# Mutating a nanobody against Synaptotagmin-12

The starting design is a nanobody (VHH) set against a stretch of Synaptotagmin-12. Structures and outcomes here are all computed predictions, not measurements.

Target: MFSLSYLPTAERLTVVVVKARNLKFPQDRESGDSFVKVYLLQHGKKVHKKRTSVKKRERSPIFNEAMIFSVPVHTLQTIQLRVTVAESTGESRTCPIGHVIVGTQASGKALSHWNQMLSSLRKPIAMWHPLRK

Starting nanobody: EVQLVESGGGLVQPGGSLRLSCAASGRTSSILEMGWFRQAPGKGRELVASIVISTGSTYYPDSVEGRFTISRDNAKRMVYLQMNSLRAEDTAVYYCAADTGLNPSKDFEYWGQGTQVTVSS

Predicted starting complex, target first:
Amino acid sequence: MFSLSYLPTAERLTVVVVKARNLKFPQDRESGDSFVKVYLLQHGKKVHKKRTSVKKRERSPIFNEAMIFSVPVHTLQTIQLRVTVAESTGESRTCPIGHVIVGTQASGKALSHWNQMLSSLRKPIAMWHPLRK
Amino acid sequence: EVQLVESGGGLVQPGGSLRLSCAASGRTSSILEMGWFRQAPGKGRELVASIVISTGSTYYPDSVEGRFTISRDNAKRMVYLQMNSLRAEDTAVYYCAADTGLNPSKDFEYWGQGTQVTVSS
Repeated sequence: MFSLSYLPTAERLTVVVVKARNLKFPQDRESGDSFVKVYLLQHGKKVHKKRTSVKKRERSPIFNEAMIFSVPVHTLQTIQLRVTVAESTGESRTCPIGHVIVGTQASGKALSHWNQMLSSLRKPIAMWHPLRK
Repeated sequence: EVQLVESGGGLVQPGGSLRLSCAASGRTSSILEMGWFRQAPGKGRELVASIVISTGSTYYPDSVEGRFTISRDNAKRMVYLQMNSLRAEDTAVYYCAADTGLNPSKDFEYWGQGTQVTVSS
């Protein structure tokens, strides 16, 4: 679950990574050390990256961590957010668990989330998303 | 300062349906998410559905896929669990829970007293 809000006057996109549930770790492990990466994409290219802290030995981690991106109003039609849940496997190695992409080019719940953010400016809009591999 | 009261539990035959209700009172404007848990005898508490109060966004674990539906009525401060195609394995005490974000280390802070659901021929 993460929330989206946009403040047009400050040109601020805020992503709050709230929590995840029932993460599927490799080798059918019941828990692992997970974190969330958020990429801001413009025209399909990564232009900014932020990440949460690592939550150790959790199948259903709670993050509650905010990420702020500077996003000009005229770029809202061409940006995407790629939200990736990953495992920290030690020795600076990471392994992706799954992701979701939100933006105007998305579909289903991901598109609905983006559109509700745009129609409800300055309000945090929180949704559950299934992770895709 | 949030109180939750479940209702609608009872005895039902296999294949039957049952609708649980959860009435929230107190500081309900602070509620971010509500959920339903169940606990069978000798087992741990299991989340079966949750809903984000402001958006209606839902979460279901794989174990209840397709048989249970959570819904809300924000004007009445009610959350419902529609349970269809009930099986003996669904026999449990069902609990309503609420998250207000007060404790950032917990998924849900407030709990009801539970309502018994028994699926038996």

Numbering is sequential along each chain. The nanobody's Glu33 (CDR1), Asp99 and Asp107 (CDR3) form salt bridges with a basic patch on the target, strand residue Lys19 and loop residue Arg21. Its CDR2 lies along target residues Ile125 to Trp128. Each mutant is compared with the parent sequence, the best design so far.

## F108D

Would one anticipate F108D binding the target less well than the parent sequence?

Prediction: Yes, much weaker binding is anticipated. Phe108 in CDR3 rests against target Arg21. Aspartate offers a complementary charge, yet the mutant has no reliable pose, suggesting that charge cannot replace the ring.

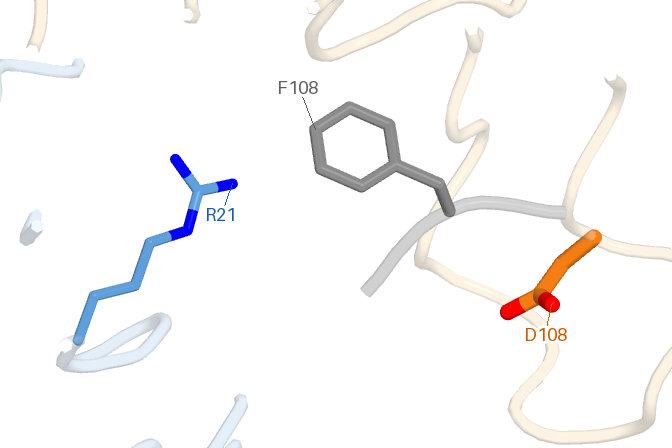
F108D overlaid on the parent pose near Arg21, with the old side chain gray, the new one orange and target residues blue. The close-ups each come from a single predicted structure, whose polar contacts are dashed; the text follows the consensus of the predictions, so the two can differ.

## E33G

Would you keep E33G or drop it?

Prediction: Drop it; binding suffers badly. Glu33 pairs with target Lys19 and Arg21 and hydrogen-bonds to target Trp128. Glycine has no side chain for these jobs, which probably explains why no clear complex emerges.

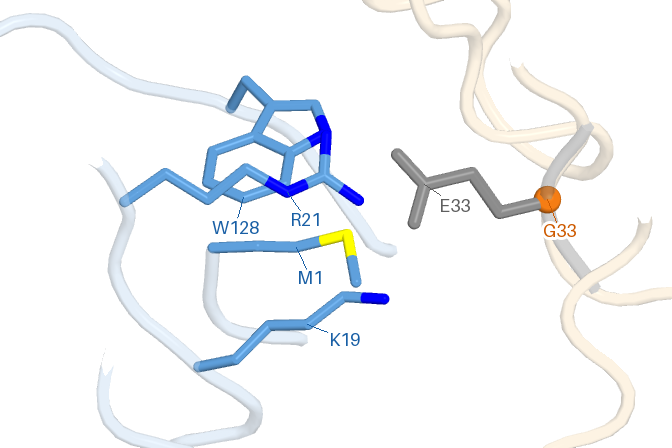
E33G overlaid on the parent pose, with target Lys19, Arg21 and Trp128.

## F108W

Will the target be bound less tightly after F108W?

Prediction: Yes, far less tightly. Tryptophan keeps an aromatic ring where Phe108 meets target Arg21, but the pose becomes uncertain. Size and shape may matter as well as aromaticity.

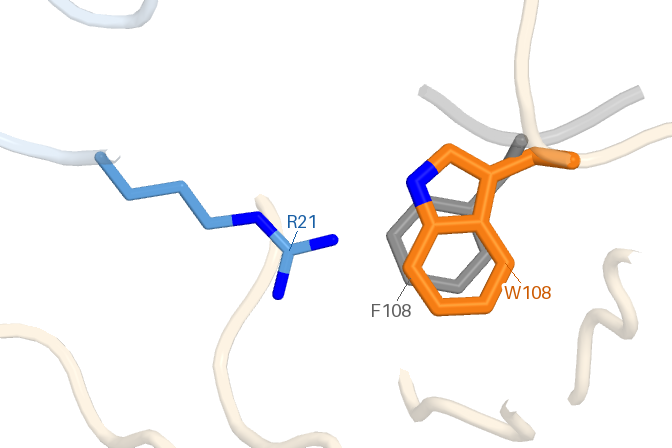
F108W beside target Arg21.

## T55L

Would T55L help or hurt the interaction?

Prediction: Hurt, severely. Thr55 in CDR2 touches target Ile125 and hydrogen-bonds to the backbone of target Ala126. Leucine gives no dependable pose, plausibly because it is bulkier and lacks the hydroxyl.

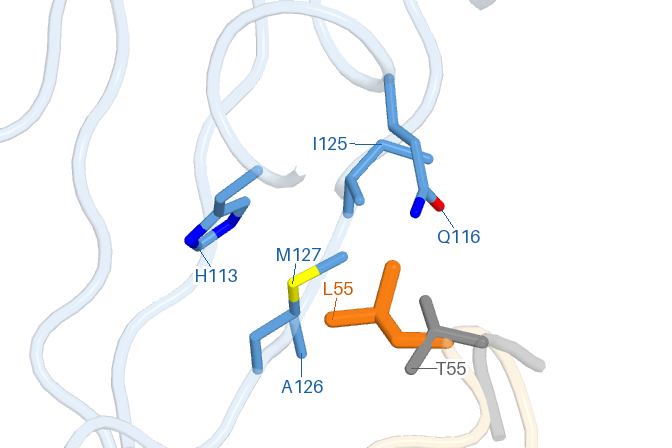
T55L overlaid on the parent pose, with target Ile125, Ala126 and Met127.

## S57L

Is S57L predicted to improve on the parent sequence?

Prediction: No, it is a large step backward. Ser57 in CDR2 lies against target Met127 and hydrogen-bonds to the target backbone at Trp128. Leucine leaves the placement unresolved, perhaps because sitting so near the backbone takes a small polar residue.

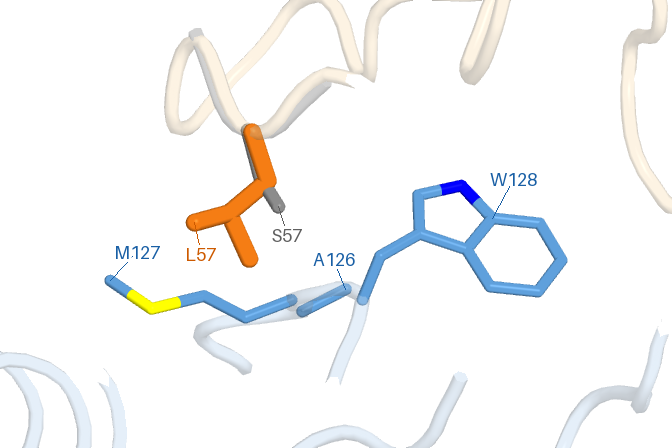
S57L overlaid on the parent pose, with target Ala126, Met127 and Trp128.

## S57Y+D99E

How does S57Y+D99E look for predicted binding?

Prediction: Poor; binding deteriorates sharply, with no settled pose. Tyrosine puts a large ring where Ser57 meets the target backbone, while glutamate lengthens the CDR3 acid that pairs with target Lys19. Either could be responsible.

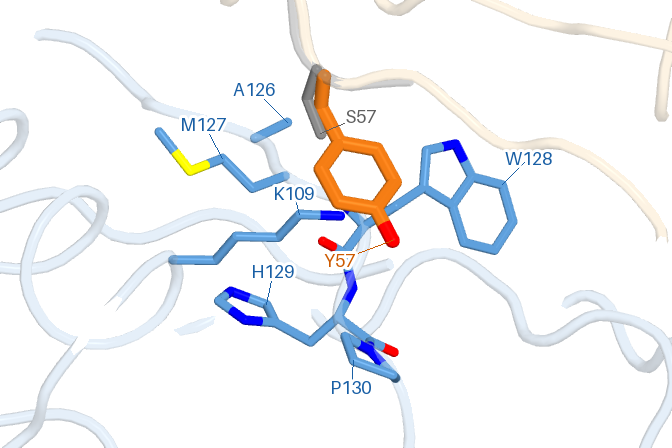
S57Y overlaid on the parent pose, with target Met127, Trp128 and His129.

## S57T

Would one anticipate weaker binding from S57T?

Prediction: Yes, much weaker. Threonine retains the hydroxyl that could reach the backbone of target Trp128, yet no convincing complex forms. Even an added methyl seems too much, so limited room would fit every substitution tried here.

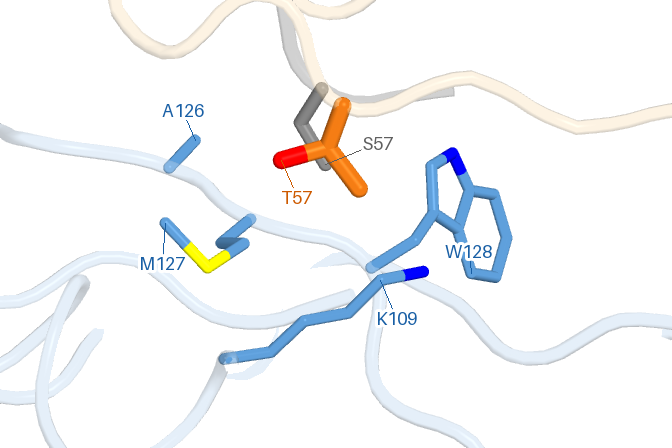
S57T with target Ala126, Met127 and Trp128.

## E33L+V52L

Should E33L+V52L be kept or dropped?

Prediction: Drop it; binding suffers greatly and the pose is lost. Leu33 cannot form salt bridges with target Lys19 and Arg21. Val52 in CDR2 only grazes target Met1, Ala126 and Trp128. Given E33G, the missing acid is a likely cause, but the effect of Leu52 cannot be separated.

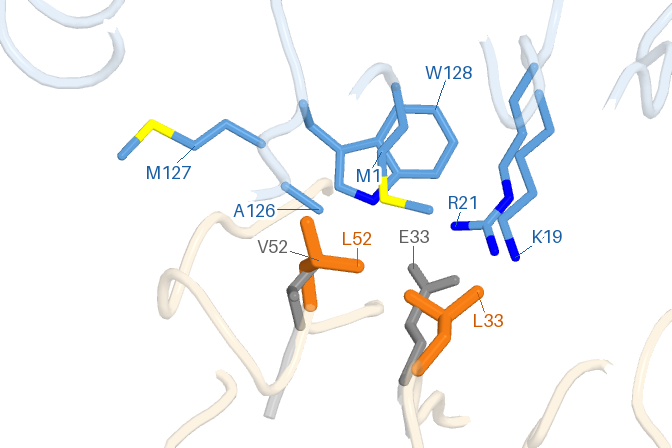
E33L+V52L overlaid on the parent pose, with target Met1, Lys19, Arg21 and Trp128.

## Y59F

Is the target held less tightly after Y59F?

Prediction: No, more tightly. Phe59 in CDR2 lies against target Arg21 and Trp128 just as tyrosine does, and the nanobody's Asp107 gains packing against target Lys19. The tyrosine hydroxyl has no evident target partner, so removing it may spare the cost of burying a polar group. Y59F joins the parent sequence.

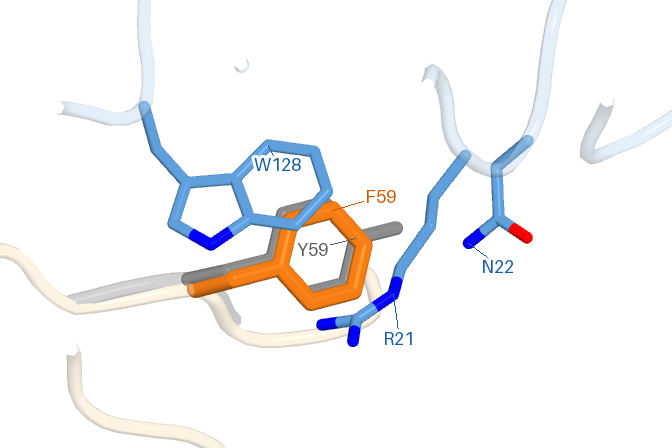
Y59F with target Arg21, Asn22 and Trp128.

## T55F+D107E

Does T55F+D107E help or hurt?

Prediction: It hurts greatly, leaving no trustworthy pose. In this parent, Thr55 bonds to the backbone of target Ala126 and touches target Met127; phenylalanine cannot supply that bond. Glu107 keeps the charge facing target Lys19 and Arg21 but extends it. This mutant alone cannot apportion the loss.

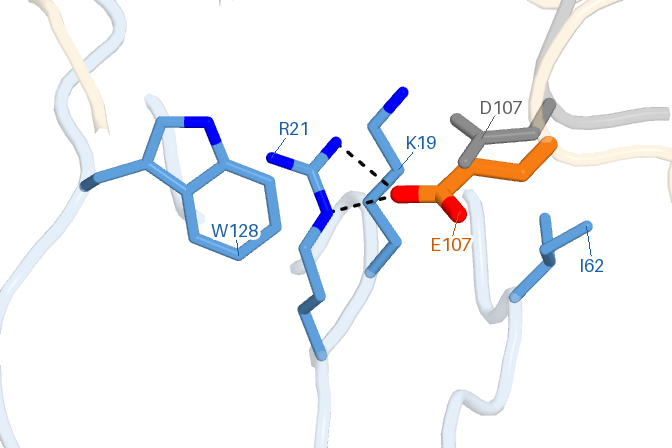
D107E with target Lys19, Arg21, Ile62 and Trp128.

## D107Y

Is D107Y expected to be an improvement?

Prediction: No, a major setback. Asp107 forms salt bridges with target Lys19 and Arg21. Tyrosine is bulky and neutral, and the model no longer places the nanobody firmly, suggesting that this position needs a negative charge.

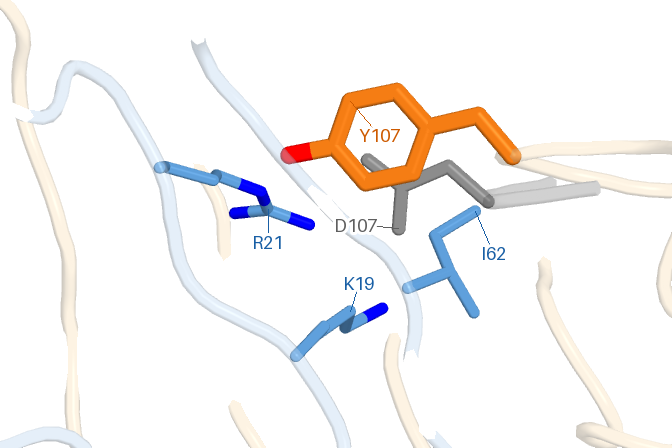
D107Y overlaid on the parent pose, with target Lys19, Arg21 and Ile62.

## T55E+F108L

What is the outlook for T55E+F108L?

Prediction: Poor; binding falls steeply, with no well-defined complex. Glutamate lacks the hydroxyl that Thr55 offers target Ala126, and leucine removes the ring beside target Arg21. Both positions have already proved sensitive, so either may contribute.

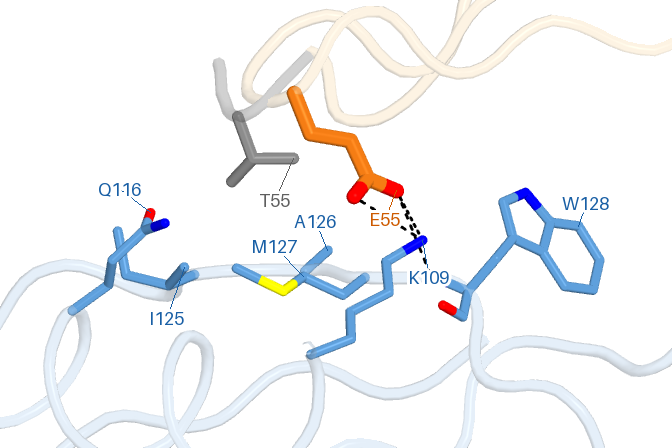
T55E with target Lys109, Ile125, Ala126 and Met127.

## D107E

Would one anticipate D107E binding less well than the parent sequence?

Prediction: No; one would anticipate much better binding. Glu107 keeps the salt bridges with target Lys19 and Arg21 and the packing against Lys19, and its extra reach may improve their geometry. The nanobody's Glu33 now also packs against target Trp128, and its Val52 against target Met1. In exchange, CDR3 gives up the Pro104 backbone bond to target Asn64 and the Phe108 packing against Arg21.

D107E is carried forward. Its gain points to T55F as the damaging mutation in T55F+D107E.

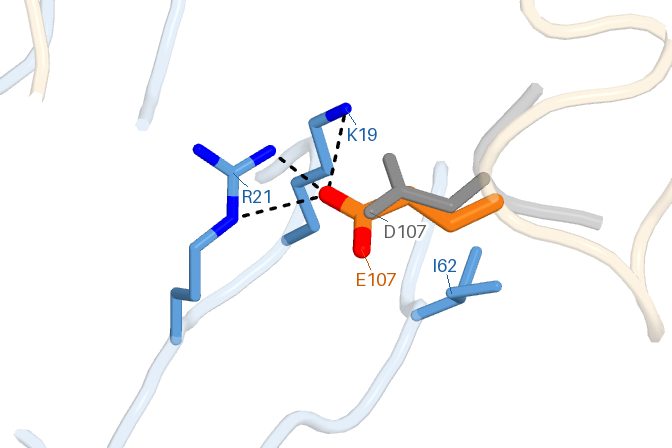
D107E with target Lys19, Arg21 and Ile62.

## E107D+F108Y

Would you keep or drop E107D+F108Y?

Prediction: Drop it; binding suffers heavily. E107D shortens the acid facing target Lys19 and Arg21, undoing the last gain. However, this mutant has no credible pose, whereas the earlier Y59F parent, differing only at 108, has one, which implicates Tyr108 too. Phe108 now scarcely reaches Arg21, so target contacts do not explain its sensitivity; it may support the shape of CDR3.

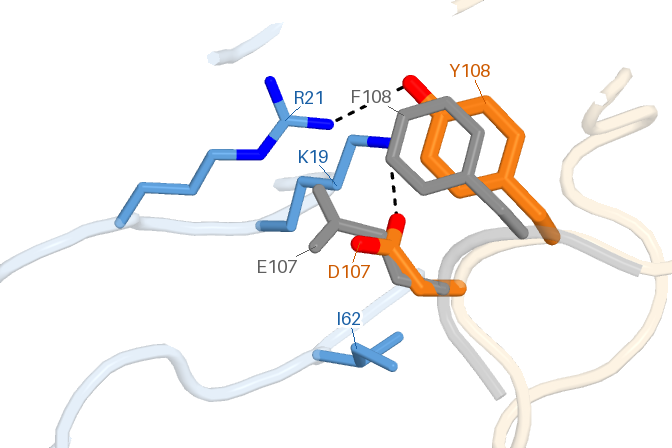
E107D+F108Y with target Lys19, Arg21 and Ile62.

## S50Q

Will S50Q loosen the predicted hold on the target?

Prediction: Yes, greatly. Ser50 in CDR2 hydrogen-bonds to target Arg21. Glutamine can also hydrogen-bond, but yields no secure pose, possibly because it is too long for the space around that arginine.

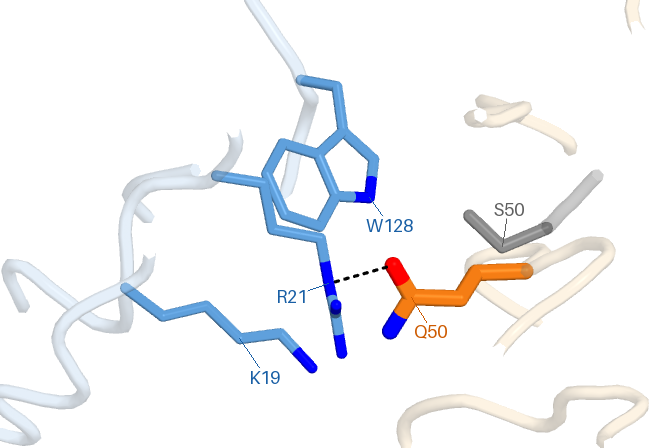
S50Q with target Lys19, Arg21 and Trp128.

## V52I+E109L

Would V52I+E109L help or hurt the interaction?

Prediction: Help. Val52 contacts target Met1 and Ala126, and the larger isoleucine also reaches target Met127 and Trp128. The nanobody's Phe59 gains contact with target Asn22, and its Glu107 with target Ile62. Neither glutamate nor leucine at CDR3 position 109 touches the target consistently. Fuller hydrophobic packing at 52 is a plausible explanation, but neither mutation is tested alone. Both are kept.

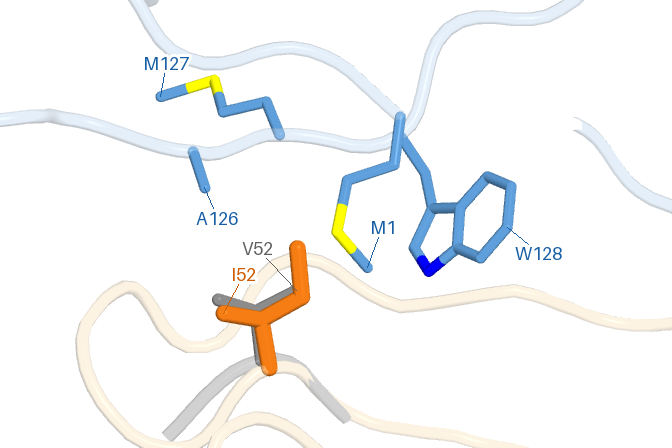
V52I with target Met1, Ala126, Met127 and Trp128.

## What this target wants from a binder

The best design is V52I+Y59F+D107E+E109L. It has a confidently modelled interface and is predicted to bind far better than the start.

Final nanobody: EVQLVESGGGLVQPGGSLRLSCAASGRTSSILEMGWFRQAPGKGRELVASIIISTGSTFYPDSVEGRFTISRDNAKRMVYLQMNSLRAEDTAVYYCAADTGLNPSKEFLYWGQGTQVTVSS

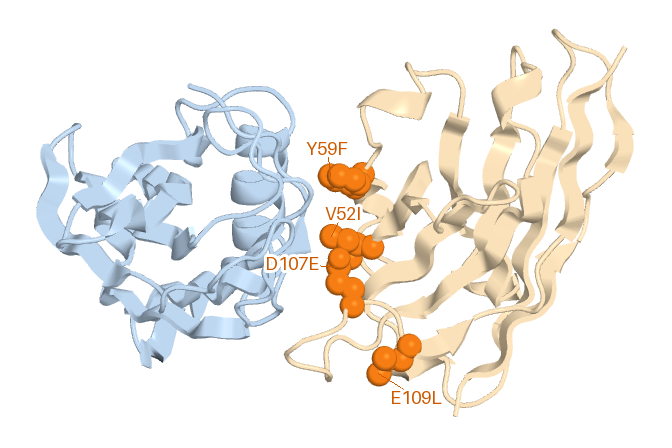
The final complex, with the target pale blue, the nanobody pale orange and the mutated side chains as orange spheres.

The predictions favor acids around target Lys19 and Arg21: Glu33, Asp99 and, at 107, glutamate over aspartate. The nanobody's Ser50 and framework Leu47 also meet Arg21, while its framework Asp62 pairs with target Lys24. Leu47 and Asp62 are untested, and Asp99 is changed only in a pair.

Along target Ala126 to Trp128, they favor the small hydroxyl-bearing Thr55 and Ser57, which bond to the backbone. Nonpolar packing suits the nearby positions: phenylalanine at 59 and probably isoleucine at 52, though the latter arrives together with Leu109.

The predictions argue against removing the charge at 33 or 107, enlarging Ser50 or Ser57, trading away the Thr55 hydroxyl, or replacing Phe108, even though it ends with little target contact.